Engineer: The target is the bacterial mitomycin resistance protein.

Target sequence: MKTPDRKTVSQLEQLPNIGPAMGKDLRLLDIHHPRQLIGKDPFTLYSELCTLTKTRHDPCVIDVFMSVIHFMEGGEARPWWTFTDERKKRTGN

Starting nanobody sequence: QLQLVESGGGLVQAGGSMRLSCAASRNIEDDYAGWHRQAPGKQRELVAKIYLDNPQYADSVKGRFTISRDNTKNTVYLQMNSLKVEDTAVYYCAALDTTTLDKYWGQGTQVTVSS

Co-folded model of the target and the binder:
Amino acid sequence: MKTPDRKTVSQLEQLPNIGPAMGKDLRLLDIHHPRQLIGKDPFTLYSELCTLTKTRHDPCVIDVFMSVIHFMEGGEARPWWTFTDERKKRTGN
Amino acid sequence: QLQLVESGGGLVQAGGSMRLSCAASRNIEDDYAGWHRQAPGKQRELVAKIYLDNPQYADSVKGRFTISRDNTKNTVYLQMNSLKVEDTAVYYCAALDTTTLDKYWGQGTQVTVSS
């Protein structure tokens, strides 16, 4: 897993858990720089992505969004699947 | 540098209310601010955050807790209502300087909710 320096990341694909496909999705959401993730709501981003693509994406996309928002807000880099329990708790299931 | 000082913690009965304050050493109007908590034997968890006057909450506190700030006093608040024993923890104020991306923490204030 990538463990970049939060202060020096300048491209989305430098973020933990972000490959080319997720980078493309973030750009579709008009997110082009890692700093733009600060203050974002991962569930809102997921809902917007589904709307823009007219597709119901795998819920693990929420976990990835949670991971990179957590990271940019000063948390540690963690694999996205470590956020699954938190996602289910926040959704009531 | 940014210094954060929490106050307002203490002992409260379940169902009660308490307000925590976090005084910042400079204006943080354009910065991220948040409250985290850590119960004994558990990981520190985000409780509430606020950025550009847009608050977000952990689902476990939604509807009971309110984060706010007074930019004239450089202070962030956490209003806690309908407190439960499960809310017992040390509460930490945090801020992220959005220019430098440095993260700052207060020393913490204990909140104990008795049944």

All structures and binding outcomes here are computed predictions, not measurements.

With each chain numbered sequentially, what does changing the binder's leucine 96 to phenylalanine, in CDR3, do?

Analyst: Computed binding goes down sharply. Leu96 rests against the target's Ile38 and Glu73, whereas the mutant has no reliable predicted placement. The larger, rigid ring may not fit the space that leucine fills. The starting design remains the running best.

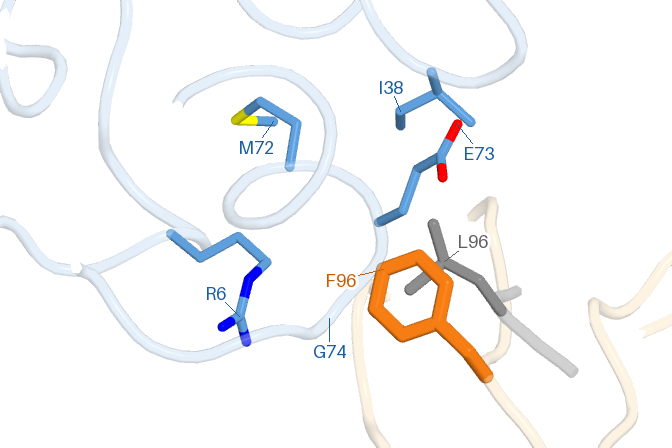
Leucine 96 to phenylalanine, with the old side chain gray, the new one orange and target residues, including Ile38 and Glu73, blue. Only one of the repeated predictions is pictured each time, with dashes for its possible hydrogen bonds; only those that persist from model to model count as bonds in the text.

Engineer: What about asparagine 54 to threonine, in CDR2?

Analyst: Computed binding stays about the same. Neither residue keeps a contact with the target, which probably explains why one small polar side chain can stand in for another. The replacement is not kept.

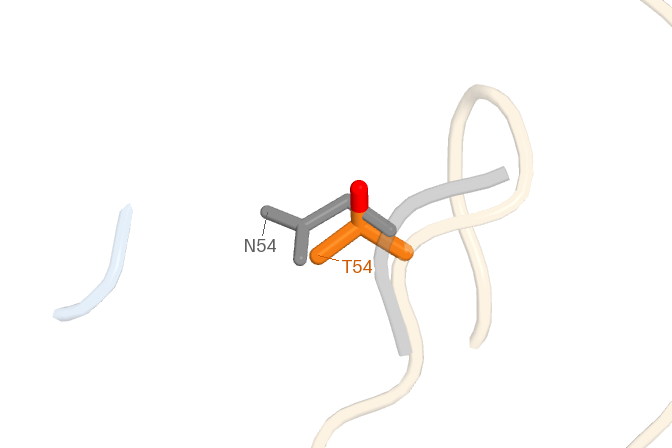
Asparagine 54 to threonine, with no target residue near enough to draw.

Engineer: And leucine 101 to glutamine, in CDR3?

Analyst: That sends computed binding far down. Leu101 lies against the target's Arg6, Lys7 and Arg35, and its backbone hydrogen-bonds to Arg6. With glutamine, no dependable complex emerges. Arginine and lysine have long hydrocarbon stems beneath their charges, so this patch may prefer a nonpolar partner to an amide.

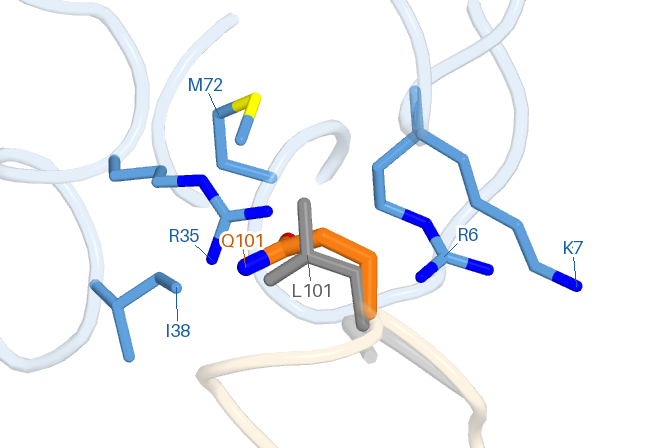
Leucine 101 to glutamine, laid onto the earlier design's pose beside the target's Arg6, Lys7 and Arg35.

Engineer: How does leucine 96 to tryptophan fare?

Analyst: Computed binding goes down steeply. Where leucine meets the target's Ile38 and Glu73, tryptophan leaves the binder's position uncertain. Both aromatic replacements are costly here, which suggests limited room, and Leu96 stays.

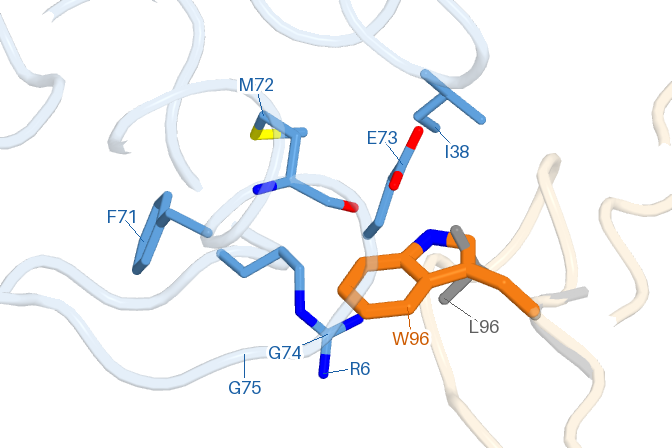
Leucine 96 to tryptophan, overlaid on the earlier pose near the target's Ile38, Met72 and Glu73.

Engineer: What happens with threonine 98 to valine, in CDR3?

Analyst: There is no real change in computed binding. Both residues hydrogen-bond to the target's Arg35 through the binder's backbone, so the threonine hydroxyl appears dispensable. The running best keeps Thr98.

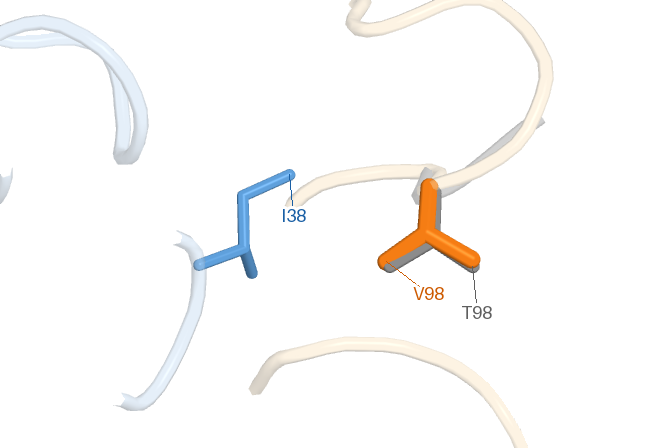
Threonine 98 to valine, beside the target's Ile38.

Engineer: Suppose a mutant combines tyrosine 32 to serine, in CDR1, with glutamine 56 to aspartate, in CDR2.

Analyst: Computed binding goes down a long way. Tyr32 sits against the target's Ile38 and Glu73, while Gln56 hydrogen-bonds to the backbone of the target's Gly39 and touches its Asp41. The mutant cannot be placed with confidence. Serine gives up packing surface, and aspartate may be repelled by Asp41, but their effects cannot be separated. Neither is kept.

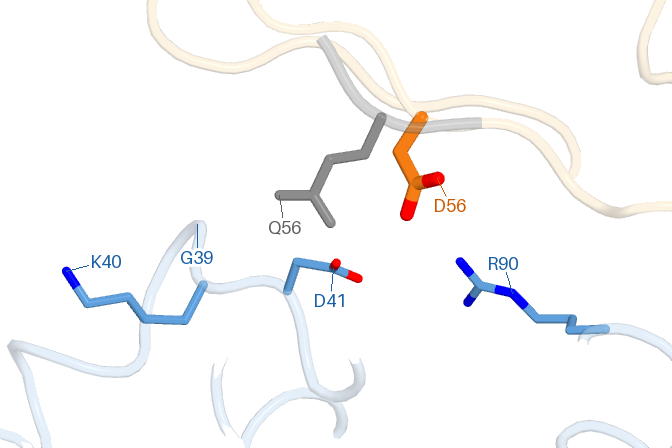
Glutamine 56 to aspartate, with the target's Gly39, Lys40, Asp41 and Arg90.

Engineer: What does threonine 99 to glutamine do in CDR3?

Analyst: It leaves computed binding about level. The binder's backbone still hydrogen-bonds to the target's Arg35. Elsewhere, its Gln56 gains a hydrogen bond to the backbone of the target's Lys40, without evident benefit, so the running best is unchanged.

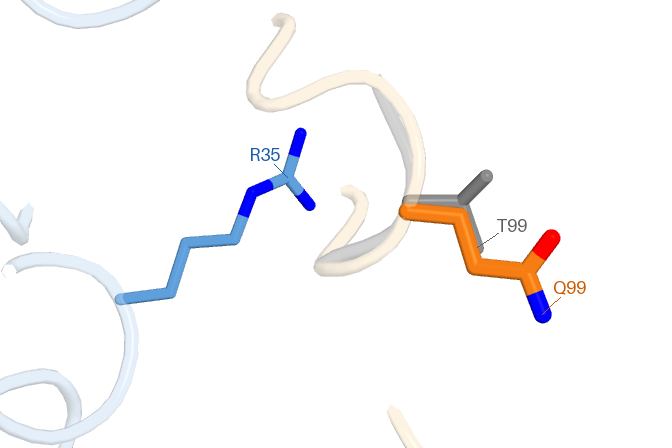
Threonine 99 to glutamine, next to the target's Arg35.

Engineer: And threonine 99 to tyrosine?

Analyst: Computed binding hardly moves. Tyrosine makes the same backbone hydrogen bond to the target's Arg35 as threonine and glutamine do. The side chain seems to matter little here, and Thr99 stays.

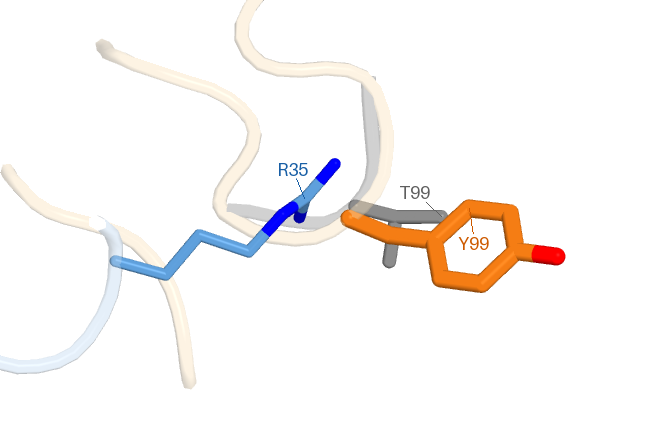
Threonine 99 to tyrosine, next to the target's Arg35.

Engineer: What if threonine 99 to tyrosine comes with leucine 101 to glutamate?

Analyst: Then computed binding goes down heavily. The running best has backbone hydrogen bonds from these positions to the target's Arg35 and Arg6, plus leucine's packing, but the mutant has no trustworthy arrangement. Since Tyr99 alone is neutral, Glu101 is the likely cause. A negative charge might seem suited to the target's Arg6, Lys7 and Arg35, yet it apparently cannot substitute for nonpolar surface. The pair is dropped.

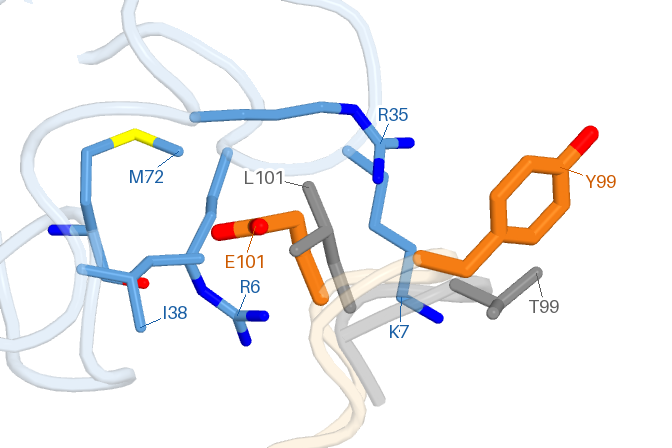
Leucine 101 to glutamate and threonine 99 to tyrosine, laid onto the earlier pose with the target's Arg6, Lys7 and Arg35.

Engineer: How about tyrosine 51 to leucine, in CDR2?

Analyst: Computed binding goes down by a large margin. Tyr51 covers the target's Ile38 and Gly39, and with leucine the predicted complex becomes unreliable. Glycine leaves its backbone exposed, and a broad, flat ring may lie against that surface better than a branched chain does.

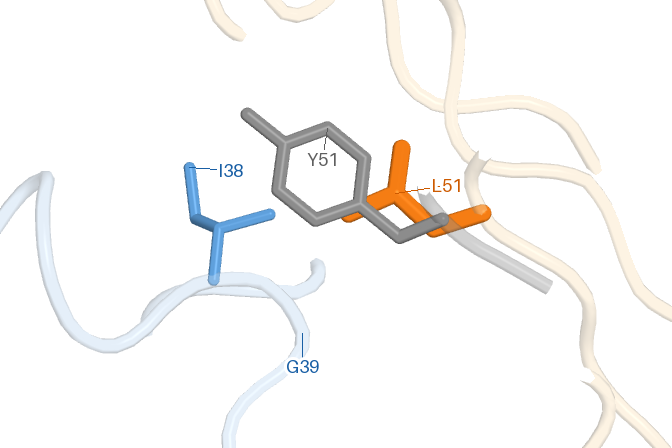
Tyrosine 51 to leucine, with the target's Ile38 and Gly39.

Engineer: What comes of glutamine 56 to aspartate together with lysine 103 to glutamate, in CDR3?

Analyst: This mutant takes computed binding far down. Gln56 contacts the target's Gly39 and Asp41, and Lys103 hydrogen-bonds to the backbone of the target's Glu73 while touching its Gly74. The new contacts are too uncertain to describe. Each replacement puts a negative charge near an acidic target residue, so repulsion is plausible, though neither can be blamed alone. Both are set aside.

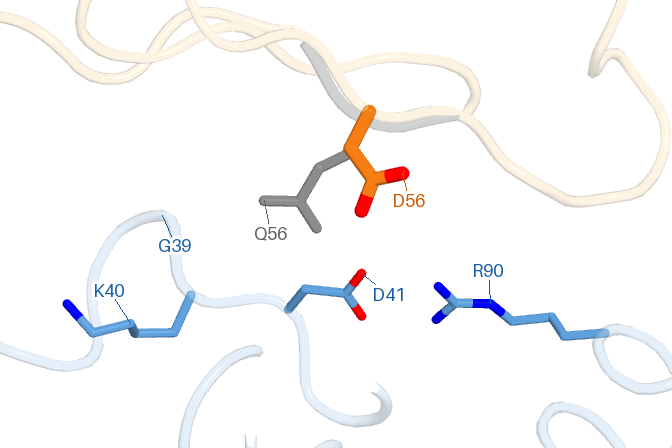
Glutamine 56 to aspartate, overlaid on the earlier pose near the target's Gly39, Lys40 and Asp41.

Engineer: And tyrosine 51 to isoleucine?

Analyst: Computed binding goes down, though less severely than with leucine. Isoleucine only grazes the target's Ile38 and Gly39, where tyrosine rests against them. Hydrophobicity alone seems insufficient, and the ring's reach or shape probably matters. The starting design is still the running best.

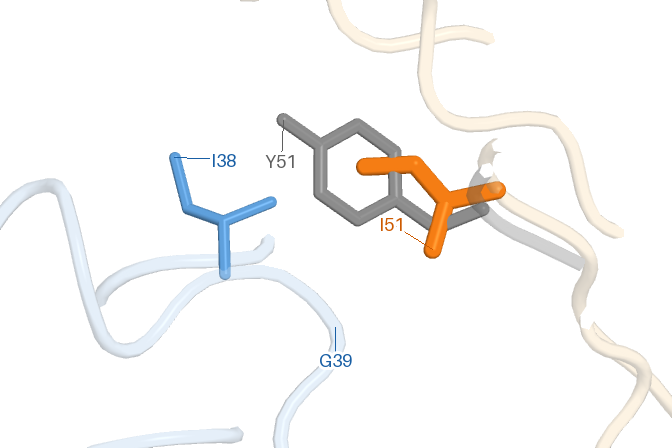
Tyrosine 51 to isoleucine, with the target's Ile38 and Gly39.

Engineer: What about tyrosine 32 to leucine combined with leucine 101 to tryptophan?

Analyst: Computed binding goes up, and this mutant becomes the running best. Leu32 keeps tyrosine's contact with the target's Glu73 but not with Ile38. Trp101 still lies against the target's Arg6 and Lys7, gives up the Arg6 hydrogen bond and Arg35 packing, and hydrogen-bonds to the backbone of the target's Met72.

Elsewhere, the target's Ile38 gains contact with the binder's Thr98 and loses it with Leu96. The binder's Lys49 stops packing against Glu73, and its Thr99 loses the bond to Arg35. Tryptophan offers a wide nonpolar face and a ring NH that can donate to a backbone carbonyl. That may explain the gain, but the credit belongs to the pair.

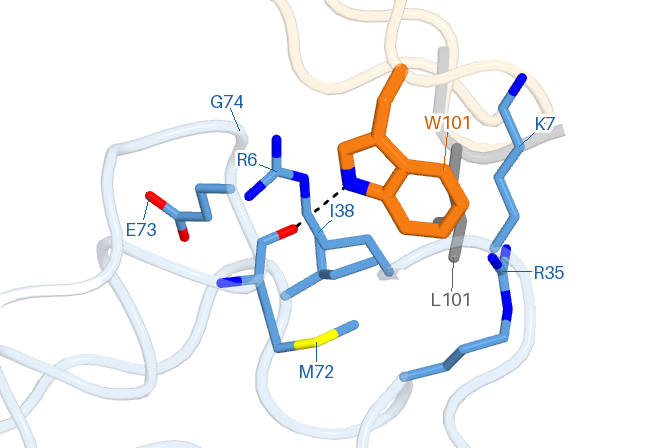
Leucine 101 to tryptophan, among target residues including Arg6, Lys7, Arg35 and Met72.

Engineer: On that background, what does glutamine 56 to asparagine do?

Analyst: It brings computed binding up, and is carried forward. Like glutamine, asparagine hydrogen-bonds to the backbone of the target's Gly39 and touches its Asp41. The differences lie elsewhere. The binder's Leu32 now reaches the target's Ile38, and its Lys49 meets Gly39 and hydrogen-bonds to the backbone of the target's Lys40. The binder's Lys62 also no longer sits close to the like-charged target Arg90. The shorter amide may let the surfaces settle together more favorably.

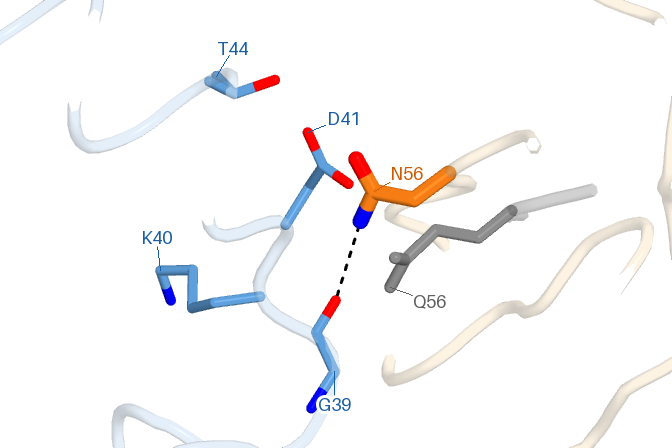
Glutamine 56 to asparagine, with the target's Gly39, Lys40, Asp41 and Thr44.

Engineer: How does lysine 103 to glutamine fare?

Analyst: Computed binding goes up, so Gln103 joins the running best. By this stage Lys103 has no lasting contact with the target, and glutamine makes none either. The binder's Trp101 gains packing against the target's Glu73, so the effect may be indirect, but the contacts do not establish why.

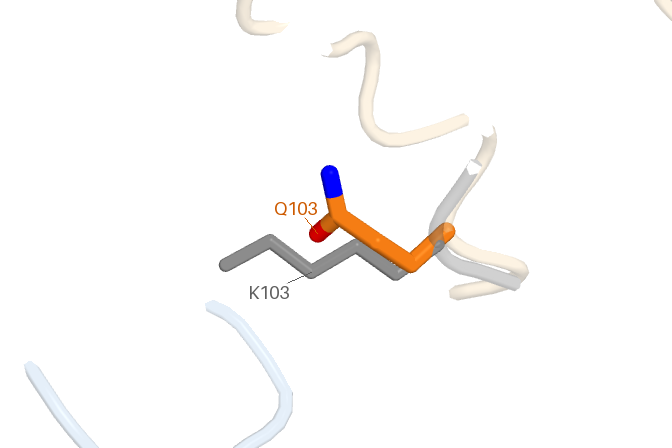
Lysine 103 to glutamine, with no target residue near enough to draw.

Engineer: And threonine 98 to valine in this setting?

Analyst: Computed binding is essentially unchanged. Either residue hydrogen-bonds through its backbone to the target's Arg35 and leans on its Ile38. Their similar branched shapes probably make them interchangeable, and Thr98 stays.

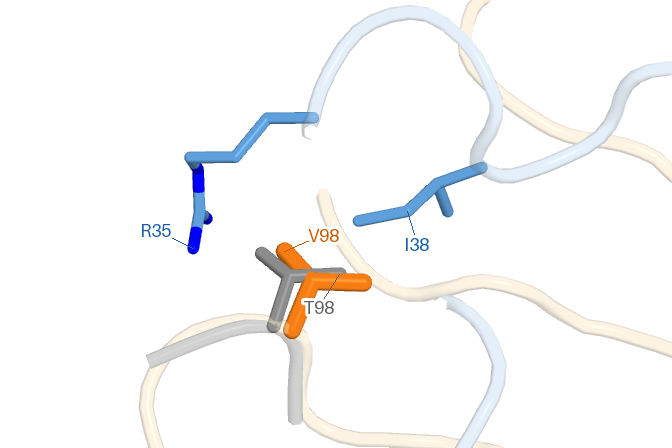
Threonine 98 to valine, with the target's Arg35 and Ile38.

Engineer: Which design is best overall?

Analyst: The one combining tyrosine 32 to leucine, glutamine 56 to asparagine, leucine 101 to tryptophan and lysine 103 to glutamine. Its computed binding is far above the starting design's, and its interface is predicted with confidence.

Its sequence is: QLQLVESGGGLVQAGGSMRLSCAASRNIEDDLAGWHRQAPGKQRELVAKIYLDNPNYADSVKGRFTISRDNTKNTVYLQMNSLKVEDTAVYYCAALDTTTWDQYWGQGTQVTVSS

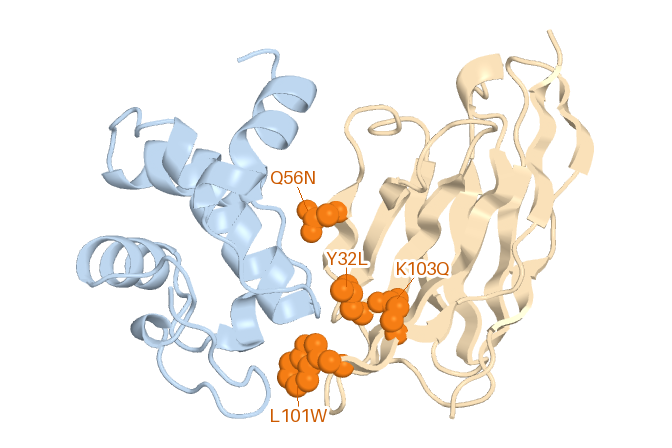
The whole final complex, with the target pale blue, the binder pale orange and the side chains that differ from the start as orange spheres.

Engineer: So what does this target want from a binder?

Analyst: The predictions favor a large, mostly nonpolar residue at binder position 101. In the best design, tryptophan lies against the target's Arg6, Lys7, Arg35, Met72 and Glu73 and hydrogen-bonds to the Met72 backbone. Around the target's Ile38 and Glu73, they favor the binder's aromatic Tyr51 and moderately sized Leu96, along with Leu32, whose benefit is seen only in company with Trp101.

Among polar residues, they favor a short, neutral amide at binder position 56, facing the target's Gly39 and Asp41, and glutamine over lysine at 103. The binder's Lys49, never varied, forms a salt bridge with the target's Glu73. Position 98 holds the target's Arg35 through the binder's backbone and accepts threonine or valine, while 54 and 99 tolerate the replacements tried.

For predicted binding, avoid aromatic bulk at 96, leucine or isoleucine at 51, and glutamine or probably glutamate at 101. Serine at 32, aspartate at 56 and glutamate at 103 are also suspect, although each appears only in a double mutant.